The target is a CBS domain protein from Pseudoxanthomonas, and the sequence used may be just one of its domains. The site lies where its two ends come together, beside a helix.

Target: MKVRDVMNPDACVVSLDDTAQQAATLMAENDIASLPVVDEGQLAGVVSDRDIALNVVAEGRSASTSVRDVMTSRAIYCIDDEDVDDVLSRMARLASNRLPVVDHGGKLVGILIRR

Starting design, a nanobody: QVQLVETGGGLVQPGGSLRLSCTASGFTVSNYWMTWYRQAPGKQRELVAVISPSGDRTNYTDSVRGRFTISRDNTKNMVYLQMNSLKPEDTAVYYCNVLGDDSWGQGTQVTVSS

The two are predicted to dock like this:
């Protein structure tokens, strides 16, 4: 069983040039704590509500601050043809409930959710 | 209390059929990918089948594809596994779970023997 067999292919995402406000709005509307950040479909990073709280609000920066300037660029991710049980075990060790899924070219193709 | 209870196992001959049921209590399955796993004696637990929250996507391990069918009834808070054309290698304890959850029920024993 591969990750692509159980992933959500319709991941909610933001782009590098979206604002912290736009990212936070999507998080609130979808009741999620983090979003993959893409650049022309390629995974560029992950932005979290904690990133916004610490890097925008705590620093006194504008809500119009770019996601590029707020996000974690060293995102943890998986490949869509990895074995699902191996990836779920890795997510448990990382205490992560949501993991971006890319193809072998680095294009974001979905998100794996564990609960 | 959150529980998943597996039923419907038994002894069958090769080529026979069984229908397993998974009854959830203490939570609603409708928001989750649901799974069937199995564990044969001396082997690690393996993922057998998965079903999406709405039931519109299903998938299977290669050894059961075309013989097993996972389904769900969200109004009854239940998940099912229809097992047809059973083989001796299908002998295992079968477990129902939420995708990615580490808590396991007692399972239900399926034995396929001539």
């Amino acid at each position: 069983m591969k990750v692509r067999d159980v992933m959500n292919p319709d991941a909610c995402v933001v782009s590098l040039d979206d604002t912290a406000q736009q990212a936070a709005t999507l998080m609130a509307e979808n009741d999620i704590a983090s979003l993959p950040v893409v650049d022309e479909g390629q995974l560029a990073g992950v932005v979290s509500d904690r990133d916004i709280a610490l890097n925008v609000v705590a620093e006194g920066r504008s809500a119009s601050t770019s996601v590029r300037d707020v996000m974690t660029s060293r995102a943890i991710y998986c490949i869509d043809d990895e074995d699902v049980d191996d990836v779920l075990s890795r997510m448990a060790r990382l205490a992560s409930n949501r993991l971006p899924v890319v193809d072998h070219g680095g294009k974001l193709v979905g998100i794996l959710i564990r609960r | 209390q959150v529980q998943l209870v597996e039923t419907g196992g038994g002894l069958v001959q090769p080529g026979g059929s069984l229908r397993l049921s998974c009854t959830a209590s203490g939570f609603t399955v409708s928001n989750y990918w649901m799974t069937w796993y199995r564990q044969a004696p001396g082997k690690q637990r393996e993922l057998v089948a998965v079903i999406s929250p709405s039931g519109d996507r299903t998938n299977y391990t290669d050894s059961v594809r075309g013989r097993f069918t996972i389904s769900r009834d969200n109004t009854k808070n239940m998940v099912y596994l229809q097992m047809n054309s059973l083989k001796p290698e299908d002998t295992a304890v079968y477990y129902c779970n939420v995708l990615g959850d580490d808590s396991w029920g007692q399972g239900t024993q399926v034995t396929v023997s001539s």

Numbering runs sequentially along each chain and follows no antibody scheme. All structures and outcomes are computed, with no experiment behind them.

At the start, the binder's Trp33, Leu47, Val50 and Leu99 cover a hydrophobic patch formed by the target's Met1, Val6 and Leu88. The binder's Tyr37, Arg57 and Asn59 hydrogen-bond to the target's Asp85, the backbone of Arg4 and Met7, and Asp5, respectively. At the target's C-terminus, Arg114 hydrogen-bonds to the backbone of binder Gly100, and Arg115 rests against binder Tyr32 and Val98. Each variant is built on the running best and compared with it.

## Variant 1: positions 27, 29, 56 and 99

With leucine in place of Phe27, isoleucine in place of Val29, glycine in place of Asp56 and isoleucine in place of Leu99, the design ranks higher and becomes the running best.

In CDR1, Leu27 reaches the target's Arg115, which phenylalanine did not steadily touch. Positions 29 and 56 form no lasting contact before or after, and Ile99 in CDR3 keeps leucine's contacts with target Val6 and Leu88. The binder's Trp33 also gains a hydrogen bond to Val6's backbone. No single substitution can be credited.

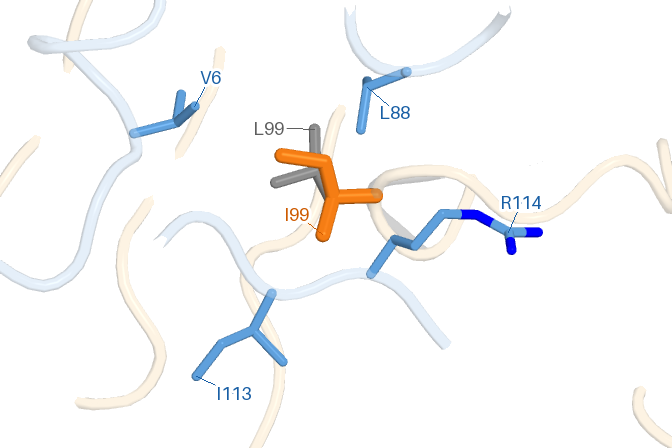
Isoleucine in place of Leu99 near target Val6, Leu88, Ile113 and Arg114, with the old side chain gray, the new one orange and the target's residues blue. The close-ups each come from a single predicted structure, whose polar contacts are dashed; some don't hold up in repeat predictions, and the text doesn't count them.

## Variant 2: positions 27 and 98

Alanine in place of Leu27 and proline in place of Val98 send computed binding up, and both are carried forward.

The small alanine only grazes the target's Arg115, but Pro98 lies against it as valine did, and the binder's Val2 now joins in. Proline restricts the backbone and may steady CDR3, though its effect is not isolated.

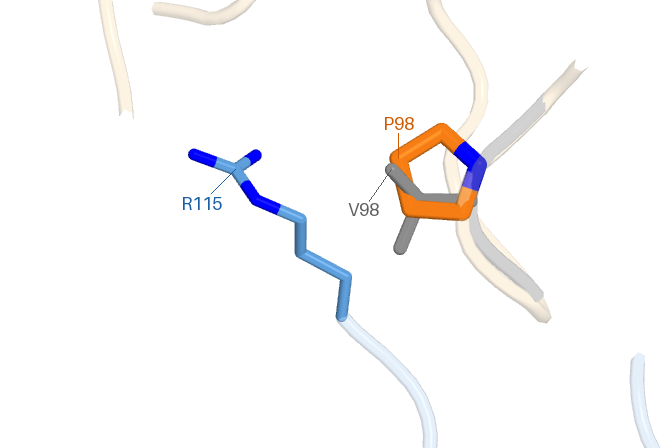
Proline in place of Val98, with target Arg115.

## Variant 3: positions 50 and 98

Isoleucine in place of Val50, with tyrosine in place of Pro98, ranks far lower, and neither is kept.

The binder can no longer be placed reliably. Val50 in CDR2 sat against the target's Met1 and Val6, and Pro98 against Arg115. Both replacements are larger, so crowding at either spot is plausible.

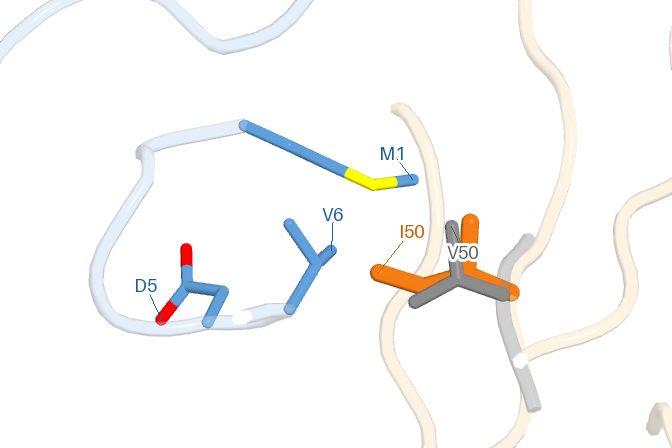
Isoleucine in place of Val50, with target Met1, Asp5 and Val6.

## Variant 4: positions 57 and 99

Given isoleucine in place of Arg57 and valine in place of Ile99, computed binding drops sharply, leaving the running best unchanged.

No dependable complex emerges. Isoleucine's side chain cannot make the hydrogen bonds that Arg57, in CDR2, offered the target's backbone. Valine is one carbon shorter than isoleucine and may fill the space by target Val6 and Leu88 less well.

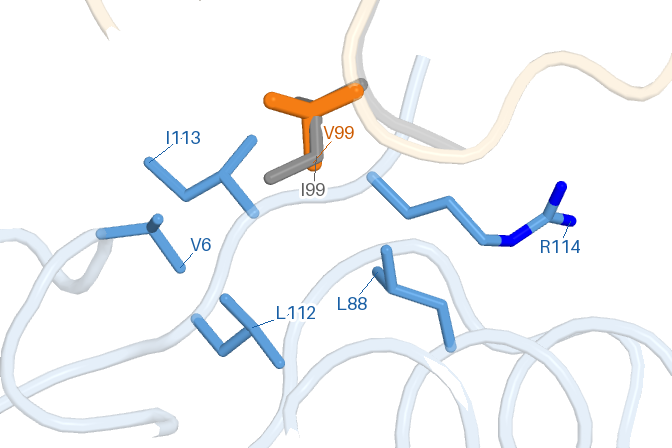
Valine in place of Ile99, with target Val6, Leu88, Leu112, Ile113 and Arg114.

## Variant 5: positions 27 and 59

This variant has tryptophan in place of Ala27 and tyrosine in place of Asn59. It ranks much lower and is dropped.

The binding mode becomes uncertain. Ala27 scarcely met the target's Arg115, while Asn59 in CDR2 nestled against its Asp5. Either large ring may be hard to accommodate.

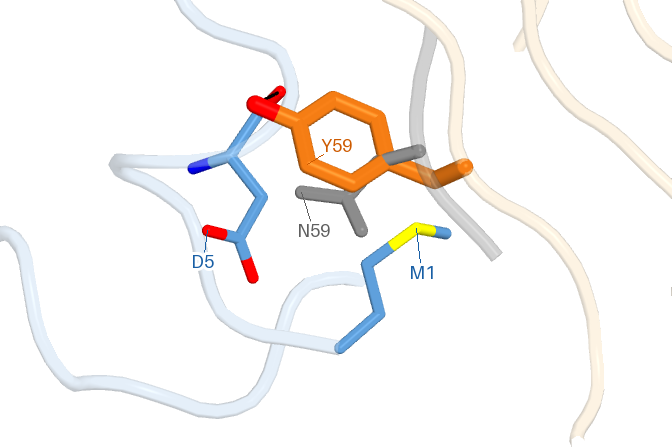
Tyrosine in place of Asn59, with target Met1 and Asp5.

## Variant 6: positions 57 and 101

Proline in place of Arg57 and serine in place of Asp101 bring computed binding down, so the running best stands.

The binder still docks, which makes the losses visible. Pro57 gives up the hydrogen bonds to the backbone of target Arg4 and Met7. In CDR3, Asp101 formed a salt bridge with the target's Arg115, which neutral serine merely touches. The binder's Val2 also loses contact. These polar links appear useful, though the pose survives without them.

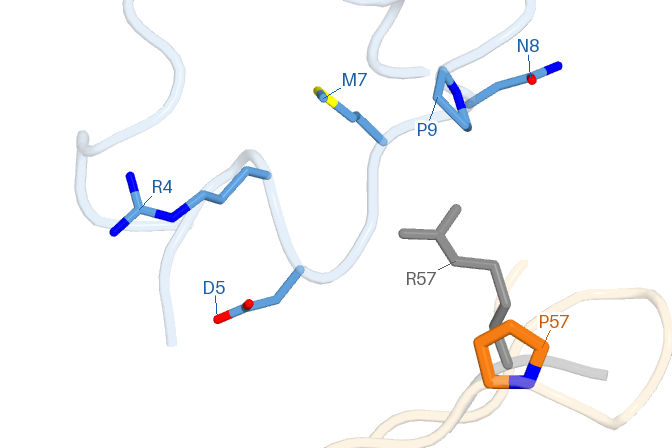
Proline in place of Arg57, with target Arg4, Asp5, Met7, Asn8 and Pro9.

## Variant 7: positions 27 and 32

With leucine in place of Ala27 and tryptophan in place of Tyr32, the design ranks higher and takes over as the running best.

Leu27 regains its contact with the target's Arg115, although the binder's Val2 loses its own. Also in CDR1, Trp32 spans target Arg114 and Arg115, where tyrosine reached only the latter. A broad indole ring suits arginine's flat, charged head and aliphatic stem, which may contribute to the gain.

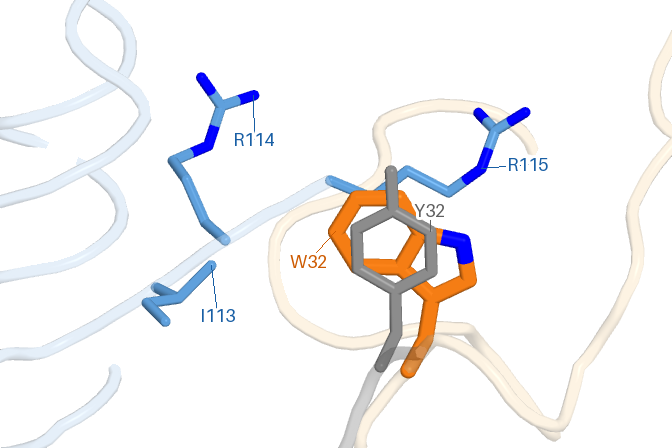
Tryptophan in place of Tyr32, with target Ile113, Arg114 and Arg115.

## Variant 8: positions 100 and 101

Computed binding falls steeply with leucine in place of Gly100 and serine in place of Asp101, and the pair is discarded.

No convincing pose remains. Ser101 cannot form the salt bridge to the target's Arg115, but variant 6 docked despite that. Suspicion therefore falls on Leu100, which adds bulk where glycine's backbone bonded to target Arg114.

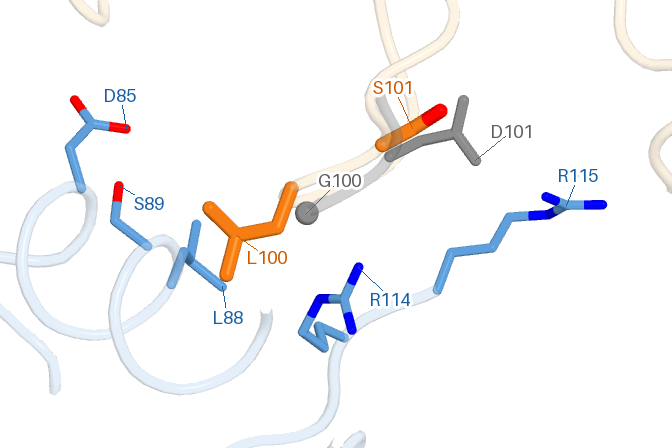
Leucine in place of Gly100 and serine in place of Asp101, laid onto the earlier pose, with target Asp85, Leu88, Ser89, Arg114 and Arg115.

## Variant 9: positions 57 and 100

Proline in place of Arg57, together with alanine in place of Gly100, ranks far lower and is set aside.

Again the complex is poorly defined. Pro57 still allowed docking in variant 6, so even a methyl group at position 100 may be too much. Glycine may be needed for a close approach to the target's Arg114, or for a backbone shape that other residues resist.

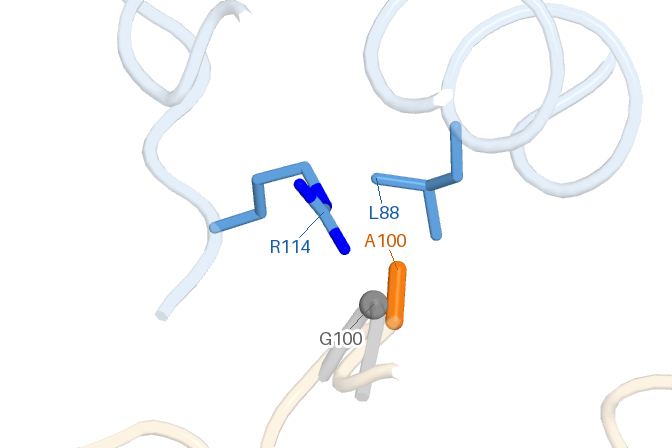
Alanine in place of Gly100, with target Leu88 and Arg114.

## Variant 10: positions 57 and 99

With tyrosine in place of Arg57 and threonine in place of Ile99, computed binding goes down a long way, and the running best holds.

The binder finds no clear position. Tyrosine lacks the guanidinium group that suits hydrogen bonding to the target's backbone. Threonine shortens residue 99 and brings a hydroxyl toward the nonpolar target residues Val6 and Leu88. Either could be responsible.

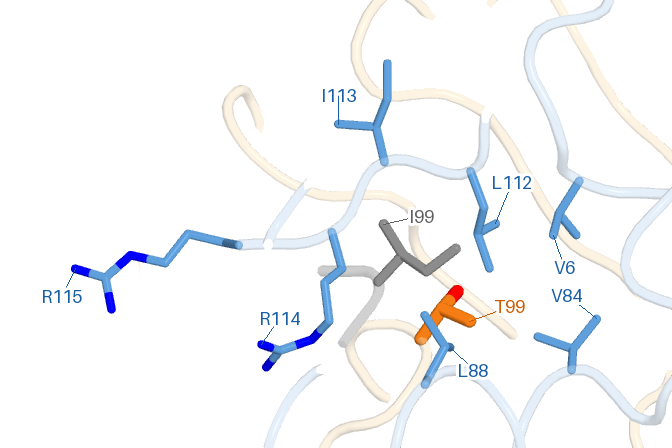
Threonine in place of Ile99, with target Val6, Val84, Leu88 and Leu112 through Arg115.

## Variant 11: positions 27 and 99

Phenylalanine in place of Leu27 and leucine in place of Ile99 leave the ranking about level, so the running best is retained.

Phe27 now touches the target's Arg115, as leucine did. Leu99 preserves both the packing against target Val6 and Leu88 and Ile99's backbone-to-backbone hydrogen bond with Arg115. Both positions seem to accept these similar hydrophobic residues.

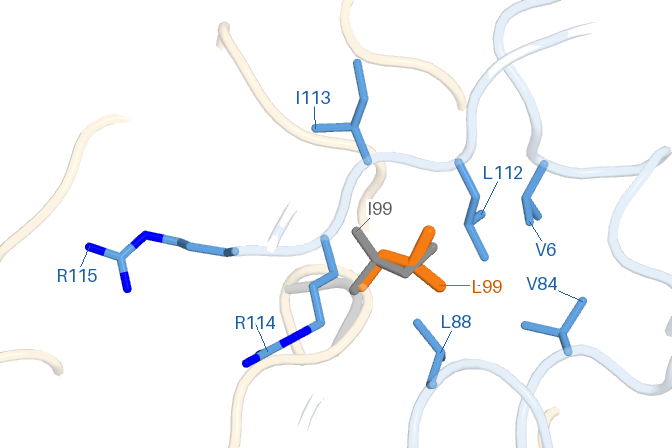
Leucine in place of Ile99, with target Val6, Val84, Leu88 and Leu112 through Arg115.

## Variant 12: positions 99 and 100

Here proline in place of Ile99 accompanies glutamate in place of Gly100. The variant ranks much lower and is not kept.

Its pose is unresolved. Proline has no backbone NH and could disturb the pairing with the target's Arg115. Glutamate might seem a match for target Arg114, but it adds a side chain where there may be no room.

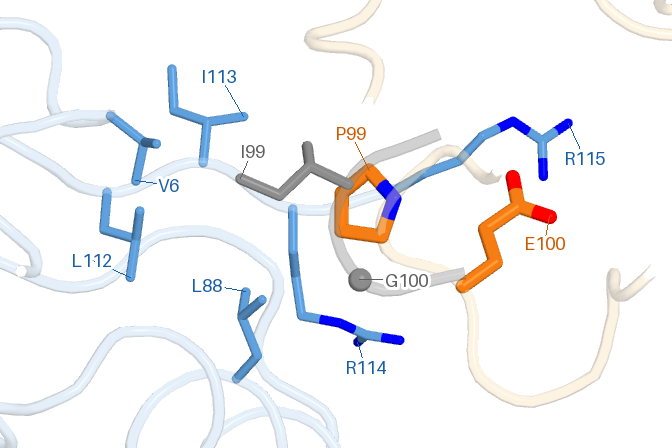
Proline in place of Ile99 and glutamate in place of Gly100, laid onto the earlier pose, with target Val6, Leu88 and Leu112 through Arg115.

## Variant 13: positions 57 and 100

Tyrosine in place of Arg57 and aspartate in place of Gly100 lower computed binding greatly, and neither goes forward.

No trustworthy arrangement is found. The variant gives up the arginine that bonded to target Arg4 and Met7 as well as the glycine beside target Arg114. A shorter acid at position 100 does not rescue this combination.

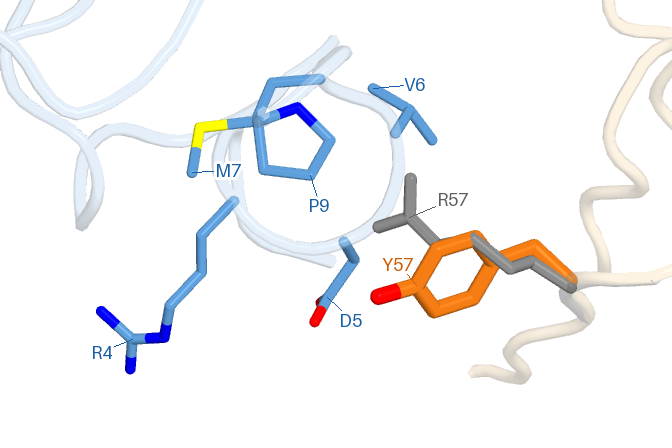
Tyrosine in place of Arg57, laid onto the earlier pose, with target Arg4 through Met7 and Pro9.

## Variant 14: positions 27, 59, 98 and 99

With valine in place of Leu27, phenylalanine in place of Asn59, glycine in place of Pro98 and valine in place of Ile99, the design ranks far lower and is dropped.

Docking becomes unreliable. Three side chains shrink near the target's Arg115, Val6 and Leu88, and glycine may loosen CDR3. Phenylalanine's ring cannot reproduce the hydrogen bond from Asn59 to the backbone of target Asp5. These effects cannot be separated.

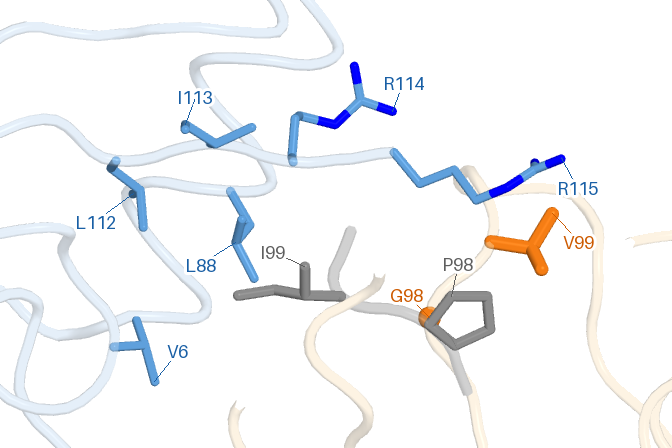
Valine in place of Ile99 and glycine in place of Pro98, laid onto the earlier pose, with target Val6, Leu88 and Leu112 through Arg115.

## Variant 15: positions 99 and 100

Computed binding goes down sharply with phenylalanine in place of Ile99 and tyrosine in place of Gly100, so the running best stays.

The complex has no settled geometry. Two rings probably overfill the space where CDR3 met the target's Val6, Leu88 and Arg114. Since every variant replacing Gly100 has fared this way, Phe99 cannot be judged separately.

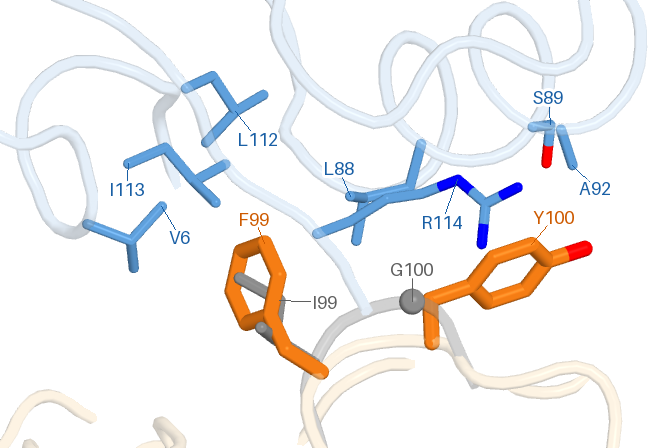
Phenylalanine in place of Ile99 and tyrosine in place of Gly100, with target Val6, Leu88, Ser89, Ala92 and Leu112 through Arg114.

## Variant 16: positions 27 and 50

Glutamate in place of both Leu27 and Val50 ranks far lower, and both substitutions are discarded.

No credible pose results. Glu27 could in principle pair with the target's Arg115. Glu50, however, brings a charge to the hydrophobic target residues Met1 and Val6, near acidic Asp5, making it the likelier cause.

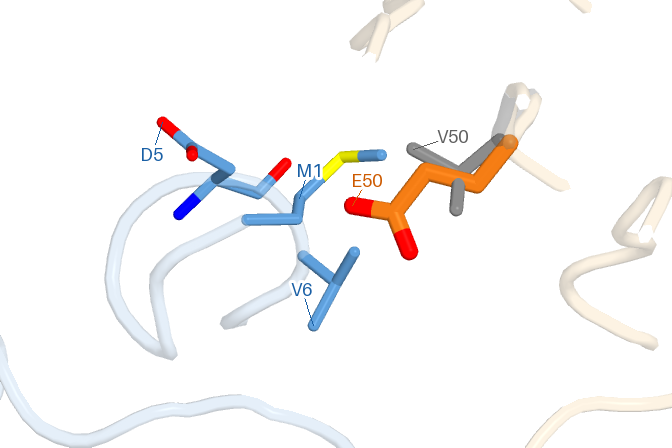
Glutamate in place of Val50, laid onto the earlier pose, with target Met1, Asp5 and Val6.

## Variant 17: positions 27 and 32

With phenylalanine in place of Leu27 and tyrosine in place of Trp32, computed binding falls a long way, and the running best is unchanged.

The binder still docks and both residues touch the target's Arg115, but position 32 no longer reaches Arg114. Phe27 was tolerated in variant 11, which points to the loss of tryptophan, although one missing contact may not explain so large a drop.

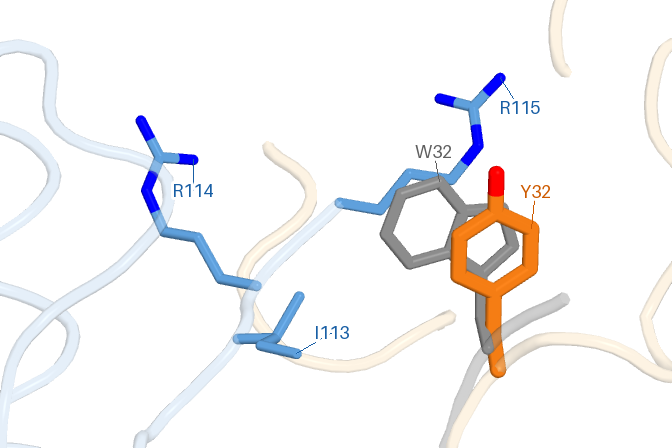
Tyrosine in place of Trp32, with target Ile113, Arg114 and Arg115.

## What the target wants

The best design overall is variant 7, which ranks far higher than the start and has a confidently predicted interface. It carries Leu27, Ile29, Trp32, Gly56, Pro98 and Ile99.

Final design: QVQLVETGGGLVQPGGSLRLSCTASGLTISNWWMTWYRQAPGKQRELVAVISPSGGRTNYTDSVRGRFTISRDNTKNMVYLQMNSLKPEDTAVYYCNPIGDDSWGQGTQVTVSS

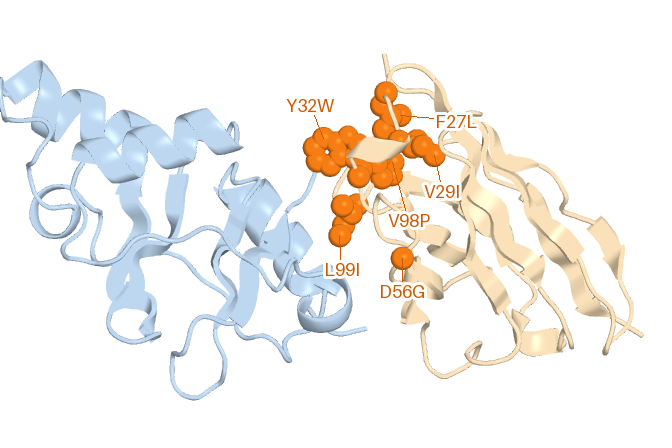
The final complex, with the target pale blue, the binder pale orange and the side chains that differ from the start as orange spheres.

Around the target's Arg114 and Arg115, the predictions favor a binder with tryptophan at 32, leucine or phenylalanine at 27, proline at 98, glycine at 100 and aspartate at 101 for the salt bridge. Over the target's Met1, Val6 and Leu88, they favor medium-sized aliphatic side chains: valine at 50 and isoleucine or leucine at 99. Arg57 and Asn59 supply hydrogen bonds to the target's N-terminal backbone. The binder's Trp33, Tyr37 and Leu47 complete the interface but were never varied.

Because substitutions always came in groups, each preference is an inference. The predictions argue most consistently against any side chain at 100 and against replacing Arg57. They also discourage added bulk or charge at 50, aromatic rings at 59, smaller or polar residues at 99, and a return to tyrosine at 32.